Scientist: The target is the cell wall hydrolase SleB domain-containing protein from Alphaproteobacteria, possibly just one domain of it. Target sequence: MIQFAAQSETTGEVAPLLRPVTCRELIVYARAVDYFGRGQSAETLQALAWVLLNRRRSVGDESAYARPMPGYLGEYDQVDAHLARGLGAMAQALSPGATDPTCGSTRFHHHHECPGWAAHMQLQAIAGSYLFYSQKF
The starting binder, an 88-residue minibinder: HHHHHHHLDSAEDREVVEAILRLIEELFREFSDDEELREEVYALIRIVRQLFRAGVDPRVILEFARAMRRIIMERLRRRLRRRRRRRR

Computed backbone of the complex, before any changes:
Amino acid sequence: MIQFAAQSETTGEVAPLLRPVTCRELIVYARAVDYFGRGQSAETLQALAWVLLNRRRSVGDESAYARPMPGYLGEYDQVDAHLARGLGAMAQALSPGATDPTCGSTRFHHHHECPGWAAHMQLQAIAGSYLFYSQKF
Amino acid sequence: HHHHHHHLDSAEDREVVEAILRLIEELFREFSDDEELREEVYALIRIVRQLFRAGVDPRVILEFARAMRRIIMERLRRRLRRRRRRRR
């Protein structure tokens, strides 16, 4: 008896397809990286870019961190010079051969916070003021 | 007192801008008959123009454009694979 329907990985006939990032979405992610990464090192911005991309890959288009805080970021797809560091971090995280410093993390929080969900995830990285977590498997 | 703007070296910056233009022209050739992907290329052009107007370093703009080119090309490859499956 064939119990390996999930092993039929060779075809994409019923496999869900993650929607690629659009230009507008990438600007929204860059804005989020700039917002959380203010005063942080370039290394920390890389970790922030990676956690946003990892979450998109794991849960589709839904990302609480890609929805910028109201009142601080203006329109989500508007462009201004303040985005340069965030945009650079996003582009580098998407470049060929880039290495994920968060080891597949999909959530993060500031070290001053103590969110309940952190107790159920695995700490993978610390960068700047932030802790990065992946799901336990 | 506006010396905090990115200073553009005309020769070096020109080469970067030309690389961006060549990338966009390549995308137009590849996607002229695919309306959805063509709309994405138009969005890329509009955002690149906005980044230039905002004074963003052209090298950052080029990195962004290259990242989007890779993503757009992967979408095209997936579309072509799906079309071949339906045709046999």
């Amino acid at each position: 008896m064939i119990q390996f329907a999930a092993q039929s990985e060779t075809t994409g006939e019923v496999a869900p397809l993650l929607r690629p990032v659009t230009c507008r979405e990438l600007i929204v992610y860059a804005r989020a990286v700039d917002y959380f990464g203010r005063g942080q090192s370039a290394e920390t911005l890389q970790a922030l870019a990676w956690v946003l991309l990892n979450r998109r890959r794991s849960v589709g288009d839904e990302s609480a961190y890609a929805r910028p805080m109201p009142g601080y970021l203006g329109e989500y797809d508007q462009v201004d010079a303040h985005l340069a560091r965030g945009l650079g971090a996003m582009a580098q995280a998407l470049s060929p051969g880039a290495t994920d410093p968060t080891c597949g993390s999909t959530r993060f929080h500031h070290h001053h916070e103590c969110p309940g969900w952190a107790a159920h995830m695995q700490l993978q990285a610390i960068a700047g003021s932030y802790l990065f977590y992946s799901q336990k498997f | 007192h506006h010396h905090h703007h990115h200073h553009l070296d005309s020769a070096e910056d020109r080469e970067v801008v030309e690389a961006i233009l060549r990338l966009i022209e390549e995308l137009f050739r590849e996607f002229s008959d695919d309306e959805e992907l063509r709309e994405e290329v138009y969005a890329l052009i509009r955002i690149v123009r906005q980044l230039f107007r905002a004074g963003v370093d052209p090298r950052v703009i080029l990195e962004f454009a290259r990242a989007m080119r890779r993503i757009i090309m992967e979408r095209l490859r997936r579309r072509l694979r799906r079309r071949r499956r339906r045709r046999r």
Structures and effects alike are computed: each outcome is an interface score from a structure prediction model, and no experiment has confirmed any of them. The first candidate has leucine in place of Glu63, on the binder's helix 3. How does it fare?

Colleague: It comes out far ahead in the prediction, so Leu63 joins the working design. Glu63 has only light contact with the target's Gly88, Ala91 and Gln92, and Leu63 still only grazes Ala91 and Gln92. The contacts hardly change, so the likely gain is in character: a greasy side chain should suit the neighbourhood of Ala91 better than a charged one.

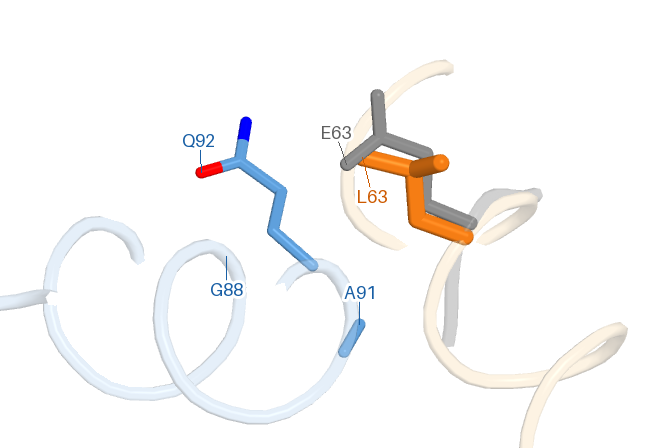
Close-up of leucine (orange) in place of Glu63 (gray), with the target's Gly88, Ala91 and Gln92 in blue. In every panel, a dashed line is a polar contact in that particular model; the text goes by what most predictions agree on, which may be fewer bonds.

Scientist: Next, two substitutions together: valine in place of Ile47 on helix 2, and histidine in place of Met68 on helix 3.

Colleague: That candidate comes out far behind, and the working design stands. Ile47 lies against the target's Cys23, Ile27 and Tyr76, while Met68 covers Thr22, Cys23 and Leu26. With both changed, the model finds no placement it trusts. Histidine is more polar than methionine, which may hurt in a greasy spot, but the pair can't be separated here.

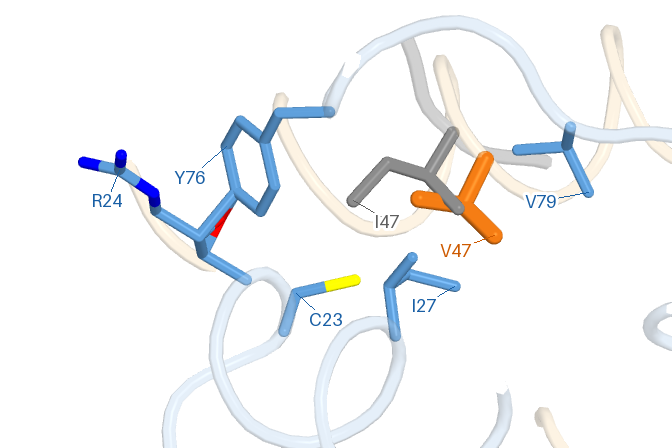
Close-up of valine in place of Ile47, with the target's Cys23, Arg24, Ile27, Tyr76 and Val79.

Scientist: What about tyrosine in place of Met68, on its own?

Colleague: Far behind again in the prediction, and this time one substitution carries all the blame. Met68's contacts with the target's Thr22, Cys23 and Leu26 have no reliable counterpart, because the predicted complex is no longer well defined. Tyrosine is bulkier and more rigid than methionine, so it may simply not fit.

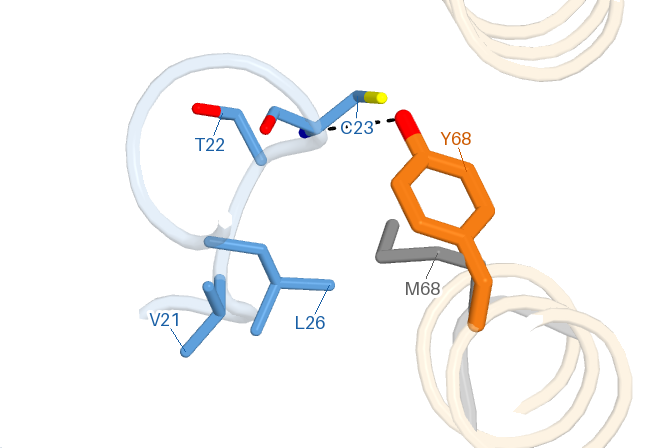
Close-up of tyrosine in place of Met68, with the target's Val21, Thr22, Cys23 and Leu26.

Scientist: Now helix 2: lysine in place of Glu40, with isoleucine in place of Leu51.

Colleague: This one comes out far behind, and neither substitution is kept. Glu40 touches the target's Thr22 and Cys23 and hydrogen-bonds to the backbone of Cys23; Leu51 sits against Val79 and Leu87. The model loses confidence in the whole arrangement. Lysine reverses the charge at 40, a plausible cause, though the branched isoleucine could share it.

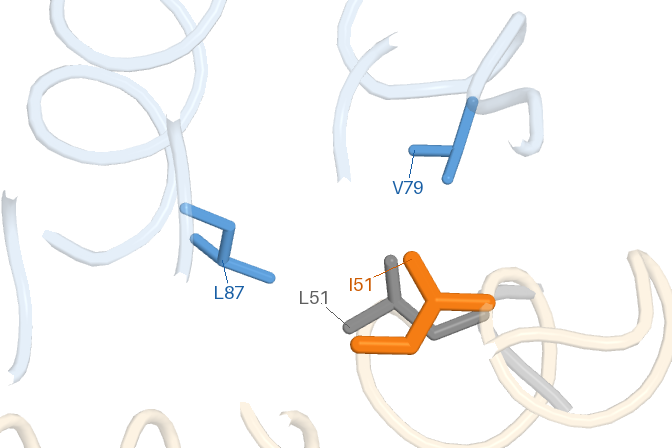
Close-up of isoleucine in place of Leu51, laid onto the earlier design's pose, with the target's Val79 and Leu87.

Scientist: Suppose glutamine goes in twice, in place of Leu44 on helix 2 and in place of Leu63 on helix 3.

Colleague: The prediction puts it far behind the working design. Leu44 rests on the target's Cys23, and Leu63 lightly meets Ala91 and Gln92; the double change leaves no dependable pose. Swapping two greasy side chains for polar ones probably weakens the nonpolar contact, but which position matters more is left open.

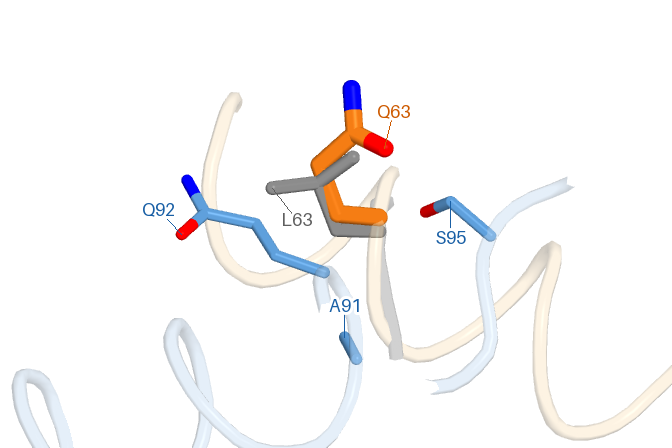
Close-up of glutamine in place of Leu63, laid onto the earlier design's pose, with the target's Ala91, Gln92 and Ser95.

Scientist: The next candidate has arginine in place of Glu30 on helix 1 and valine in place of Ala67 on helix 3.

Colleague: It comes out ahead, and both substitutions carry forward. Position 30 has no steady contact with the target before or after. Val67 keeps Ala67's partners, the target's Ala91 and Leu94, and Leu63 now sits more firmly against Ala91. Valine's extra bulk may fill that patch better, though the pair was only tried together.

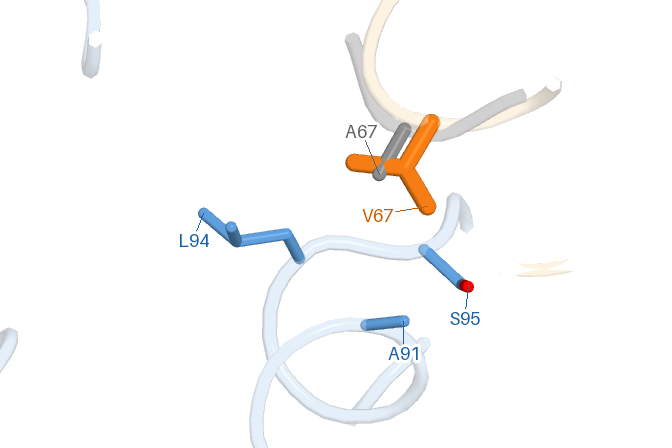
Close-up of valine in place of Ala67, with the target's Ala91, Leu94 and Ser95.

Scientist: Two aromatics on helix 2, then: tyrosine in place of Glu40 and phenylalanine in place of Gln50.

Colleague: Far behind, so the working design is unchanged. Glu40 gives up its hydrogen bond to the backbone of the target's Cys23 and its contacts with Thr22 and Cys23; Gln50 gives up its contact with Val79. No trustworthy pose replaces them. Both newcomers are large and aromatic, and crowding is one possible reason.

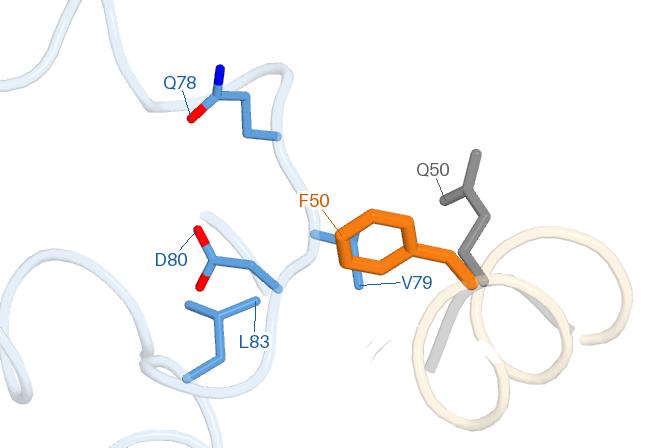
Close-up of phenylalanine in place of Gln50, laid onto the earlier design's pose, with the target's Gln78, Val79, Asp80 and Leu83.

Scientist: On helix 3, how do leucine in place of Val60 and tyrosine in place of Arg70 do together?

Colleague: They come out behind, though the predicted pose survives. Leu60 keeps Val60's contact with the target's Leu87 and adds Ala84. Tyr70, however, has no steady contact, whereas Arg70 hydrogen-bonds to the backbone of Leu94 and lies against Pro96. The loss at 70 looks the likelier cause, but the pair doesn't prove it.

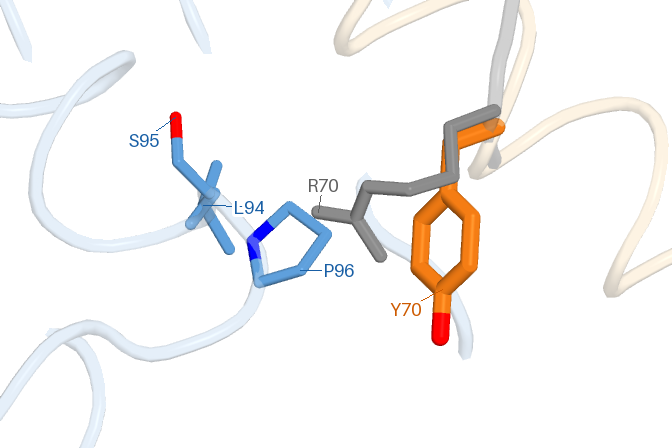
Close-up of tyrosine in place of Arg70, with the target's Leu94, Ser95 and Pro96.

Scientist: And phenylalanine in place of Leu44, with alanine in place of Arg78 near the end of helix 3?

Colleague: Behind once more, and the working design holds. Phe44 still meets the target's Cys23, as Leu44 does. Arg78 has light contact with Leu17, Leu18 and Pro20, and Ala78 has none that lasts. Alanine is probably too short to reach them, although phenylalanine's bulk may also cost something.

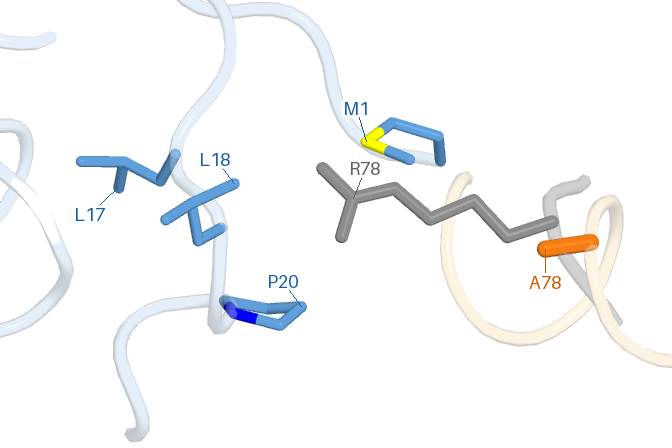
Close-up of alanine in place of Arg78, with the target's Met1, Leu17, Leu18 and Pro20.

Scientist: Isoleucine in place of Leu51 returns, now beside glutamine in place of His3 in the binder's leading loop.

Colleague: This candidate comes out far behind. His3 has no steady contact with the target, while Leu51 sits against Val79 and Leu87, and the model can no longer place the binder with confidence. Suspicion falls on position 51, where isoleucine has leucine's size but a different, branched shape. Still, the two changes came together.

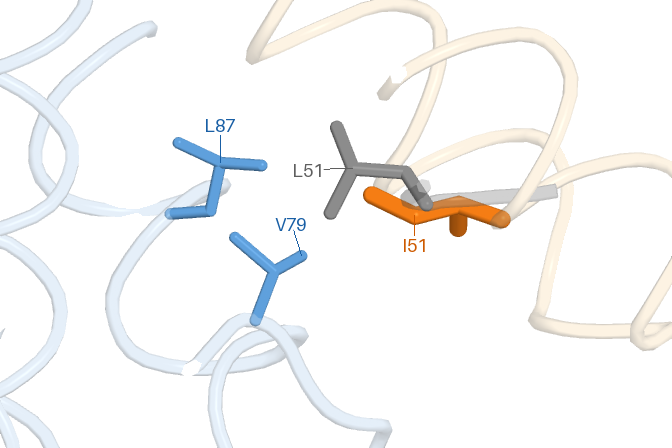
Close-up of isoleucine in place of Leu51, laid onto the earlier design's pose, with the target's Val79 and Leu87.

Scientist: Try serine in place of Phe64, in the middle of helix 3.

Colleague: The prediction drops it far behind. Phe64 touches the target's Cys23, Leu26 and Leu87 at once, and with serine there the pose becomes unreliable. Serine is small and polar, so it likely can't supply the broad greasy surface that phenylalanine does.

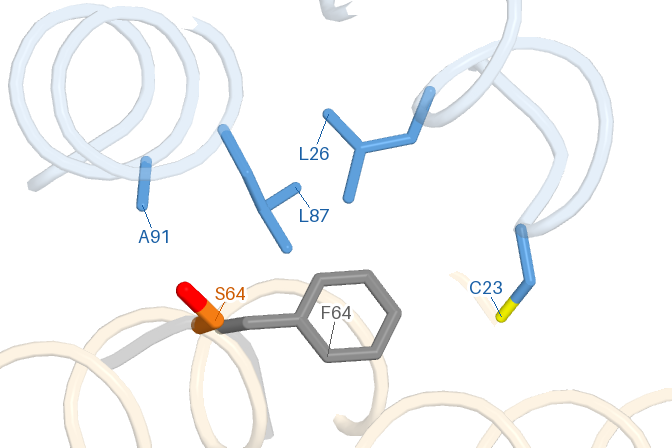
Close-up of serine in place of Phe64, with the target's Cys23, Leu26, Leu87 and Ala91.

Scientist: Aspartate in place of Glu40 keeps the negative charge. Does that matter?

Colleague: Not enough: it comes out far behind, as a single substitution. Glu40 contacts the target's Thr22 and Cys23 and hydrogen-bonds to the backbone of Cys23, and the model can't settle on a pose with aspartate. Since the charge is unchanged, the shorter side chain is the probable problem.

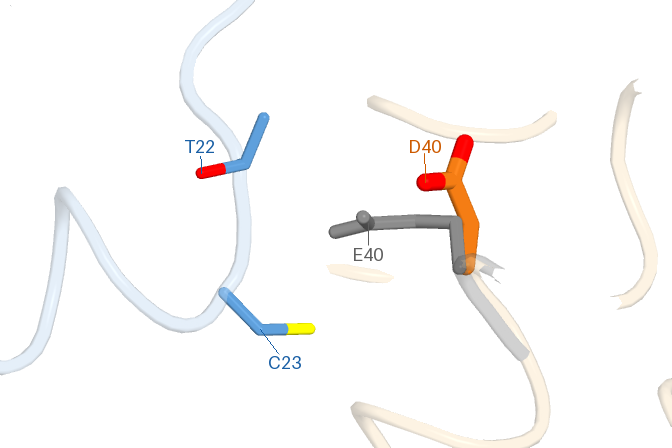
Close-up of aspartate in place of Glu40, laid onto the earlier design's pose, with the target's Thr22 and Cys23.

Scientist: Next, alanine in place of Val56, in the loop between helices 2 and 3.

Colleague: It lands far behind, even with a pose still in view. Val56 lies against the target's Ala84, and Ala56 only grazes it. Val60 also loses Leu87, while Gln50 gains contact with Asp77 and a hydrogen bond to its backbone. The smaller side chain probably leaves a gap that the new polar contact doesn't repay.

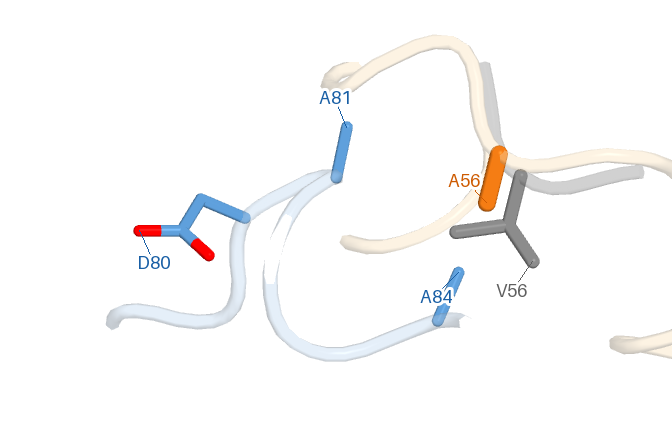
Close-up of alanine in place of Val56, with the target's Asp80, Ala81 and Ala84.

Scientist: Back to helix 3, with valine in place of Met68.

Colleague: Far behind, with no dependable pose. Met68 meets the target's Thr22 and Cys23 here. Valine is nonpolar too, so greasiness alone doesn't satisfy this position; it is shorter than methionine and may not reach.

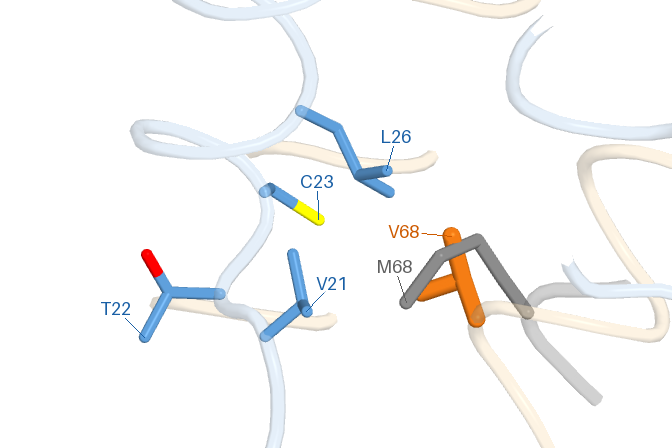
Close-up of valine in place of Met68, with the target's Val21, Thr22, Cys23 and Leu26.

Scientist: Now valine in place of Ile47 along with tryptophan in place of Leu51, both on helix 2.

Colleague: That pair comes out behind, and the binder shifts on the target. Val47 keeps only Ile27 of the Cys23, Arg24 and Ile27 that Ile47 touches. Trp51 holds Val79, drops Leu87 and picks up Ile27 and Leu83. Elsewhere, Leu44 loses Cys23, Gln50 loses Val79 and Ala54 loses Asp80, while Ala43 gains Cys23, Leu63 gains Leu87 and Phe64 gains Ile27. Tryptophan's size may force the shift.

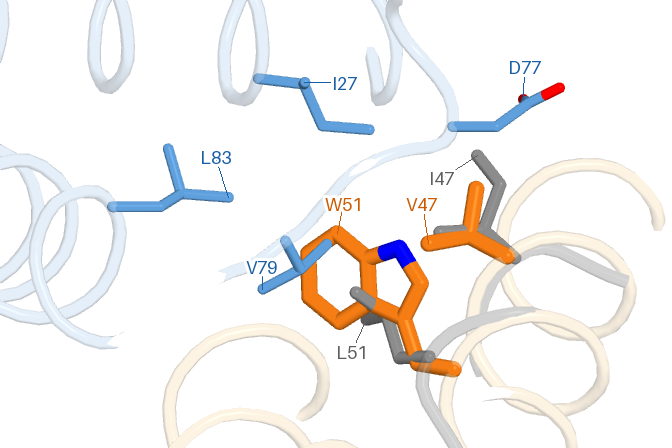
Close-up of tryptophan in place of Leu51 and valine in place of Ile47, the old binder laid onto the new pose, with the target's Ile27, Asp77, Val79 and Leu83.

Scientist: Histidine in place of Arg46 on helix 2, plus glutamine in place of Ile71 on helix 3?

Colleague: This candidate comes out ahead, and both substitutions enter the working design. Position 46 has no steady contact either way. Ile71 only brushes the target's Pro20 and Val21, whereas Gln71 hydrogen-bonds to the backbone of Val21. Leu63 also reaches Gln92, Glu74 meets Pro20, and Arg78 hydrogen-bonds to the backbone of Leu17, though Arg70 loses its bond to Leu94. The polar side chain at 71 seems to help, but the pair isn't separated.

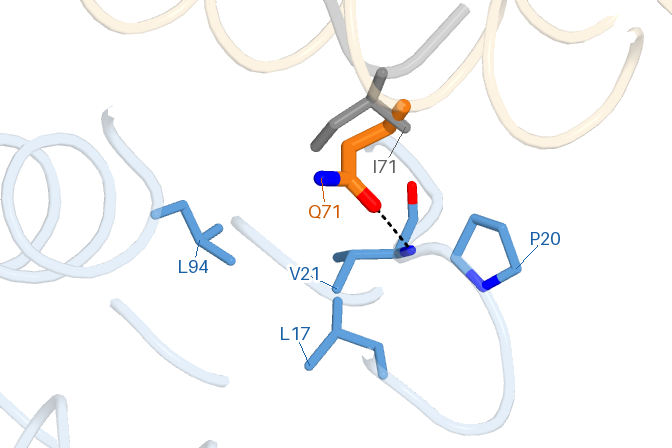
Close-up of glutamine in place of Ile71, with the target's Leu17, Pro20, Val21 and Leu94.

Scientist: What does phenylalanine in place of Gln71 do?

Colleague: It comes out behind, despite touching more of the target. Phe71 lies against Pro20, Val21 and Leu94, and Arg70 regains its hydrogen bond to the backbone of Leu94. What goes is Gln71's bond to the backbone of Val21, which may be worth more than the added contact; the contact list alone doesn't settle it.

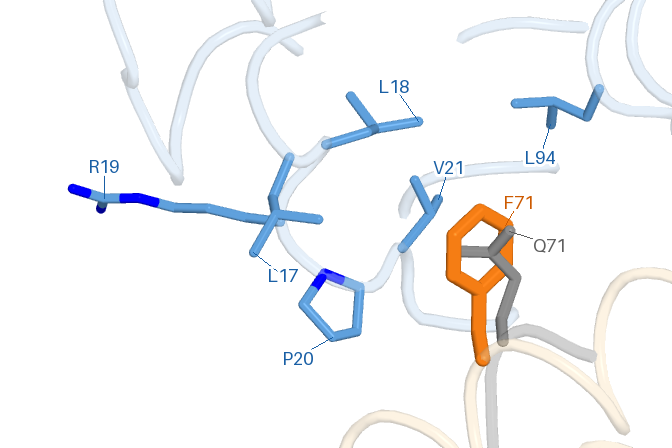
Close-up of phenylalanine in place of Gln71, with the target's Leu17, Leu18, Arg19, Pro20, Val21 and Leu94.

Scientist: And leucine in place of Gln71, with alanine in place of Arg70?

Colleague: Far behind, so Arg70 and Gln71 both remain. Leu71 rests on the target's Pro20 and Val21 but lacks the hydrogen bond to Val21's backbone, and Ala70 loses Arg70's contact with Pro96. A short side chain at 70 and a nonpolar one at 71 each remove something, so the blame is probably shared.

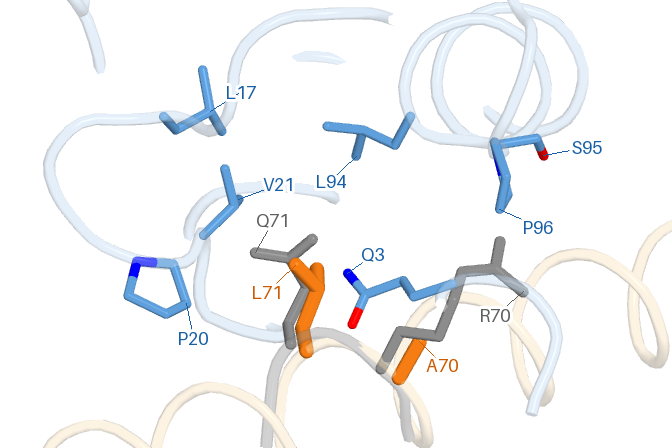
Close-up of leucine in place of Gln71 and alanine in place of Arg70, with the target's Gln3, Leu17, Pro20, Val21, Leu94, Ser95 and Pro96.

Scientist: Which design is the overall best, then?

Colleague: The one carrying Arg30, His46, Leu63, Val67 and Gln71, which comes out far ahead of the start in the prediction. Its sequence: HHHHHHHLDSAEDREVVEAILRLIEELFRRFSDDEELREEVYALIHIVRQLFRAGVDPRVILLFARVMRRQIMERLRRRLRRRRRRRR

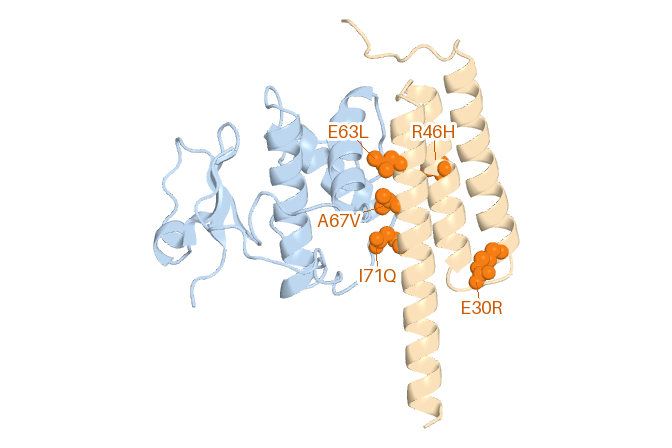
The whole final complex, target pale blue and binder pale orange, with the side chains that differ from the start as orange spheres.

Scientist: So what does this target want from a binder?

Colleague: The predictions favor a mostly greasy face on helices 2 and 3, with polar side chains at chosen points along its edge.

In the greasy part, Phe64 and Met68 meet the target around Cys23 and Leu26. Serine fails at 64, and at 68 neither tyrosine nor valine works alone, so 68 seems to need methionine's particular length and flexibility. Val56 should keep its bulk against Ala84. Leucine at 63 is clearly favored over glutamate, and valine at 67 is probably good beside Ala91 and Leu94. Leucine looks best at 51, against Val79 and Leu87, and leucine at 44 and isoleucine at 47 are sensible to keep, but every change at those three came with another.

Among the polar positions, Glu40 is the firmest: even aspartate is predicted to fail there, so both the charge and the length appear to count near Thr22 and Cys23. At 71, glutamine, bonded to the backbone of Val21, is favored over phenylalanine, and probably over isoleucine and leucine. Long arginines at 70 and 78 seem useful near Pro96 and around Leu17 to Pro20, though neither was tested alone.

What to avoid is trimming the greasy side chains, putting polar ones in their place, or assuming that more bulk means a better fit. Extra contact didn't rescue phenylalanine at 71, nor tryptophan at 51 in its pair.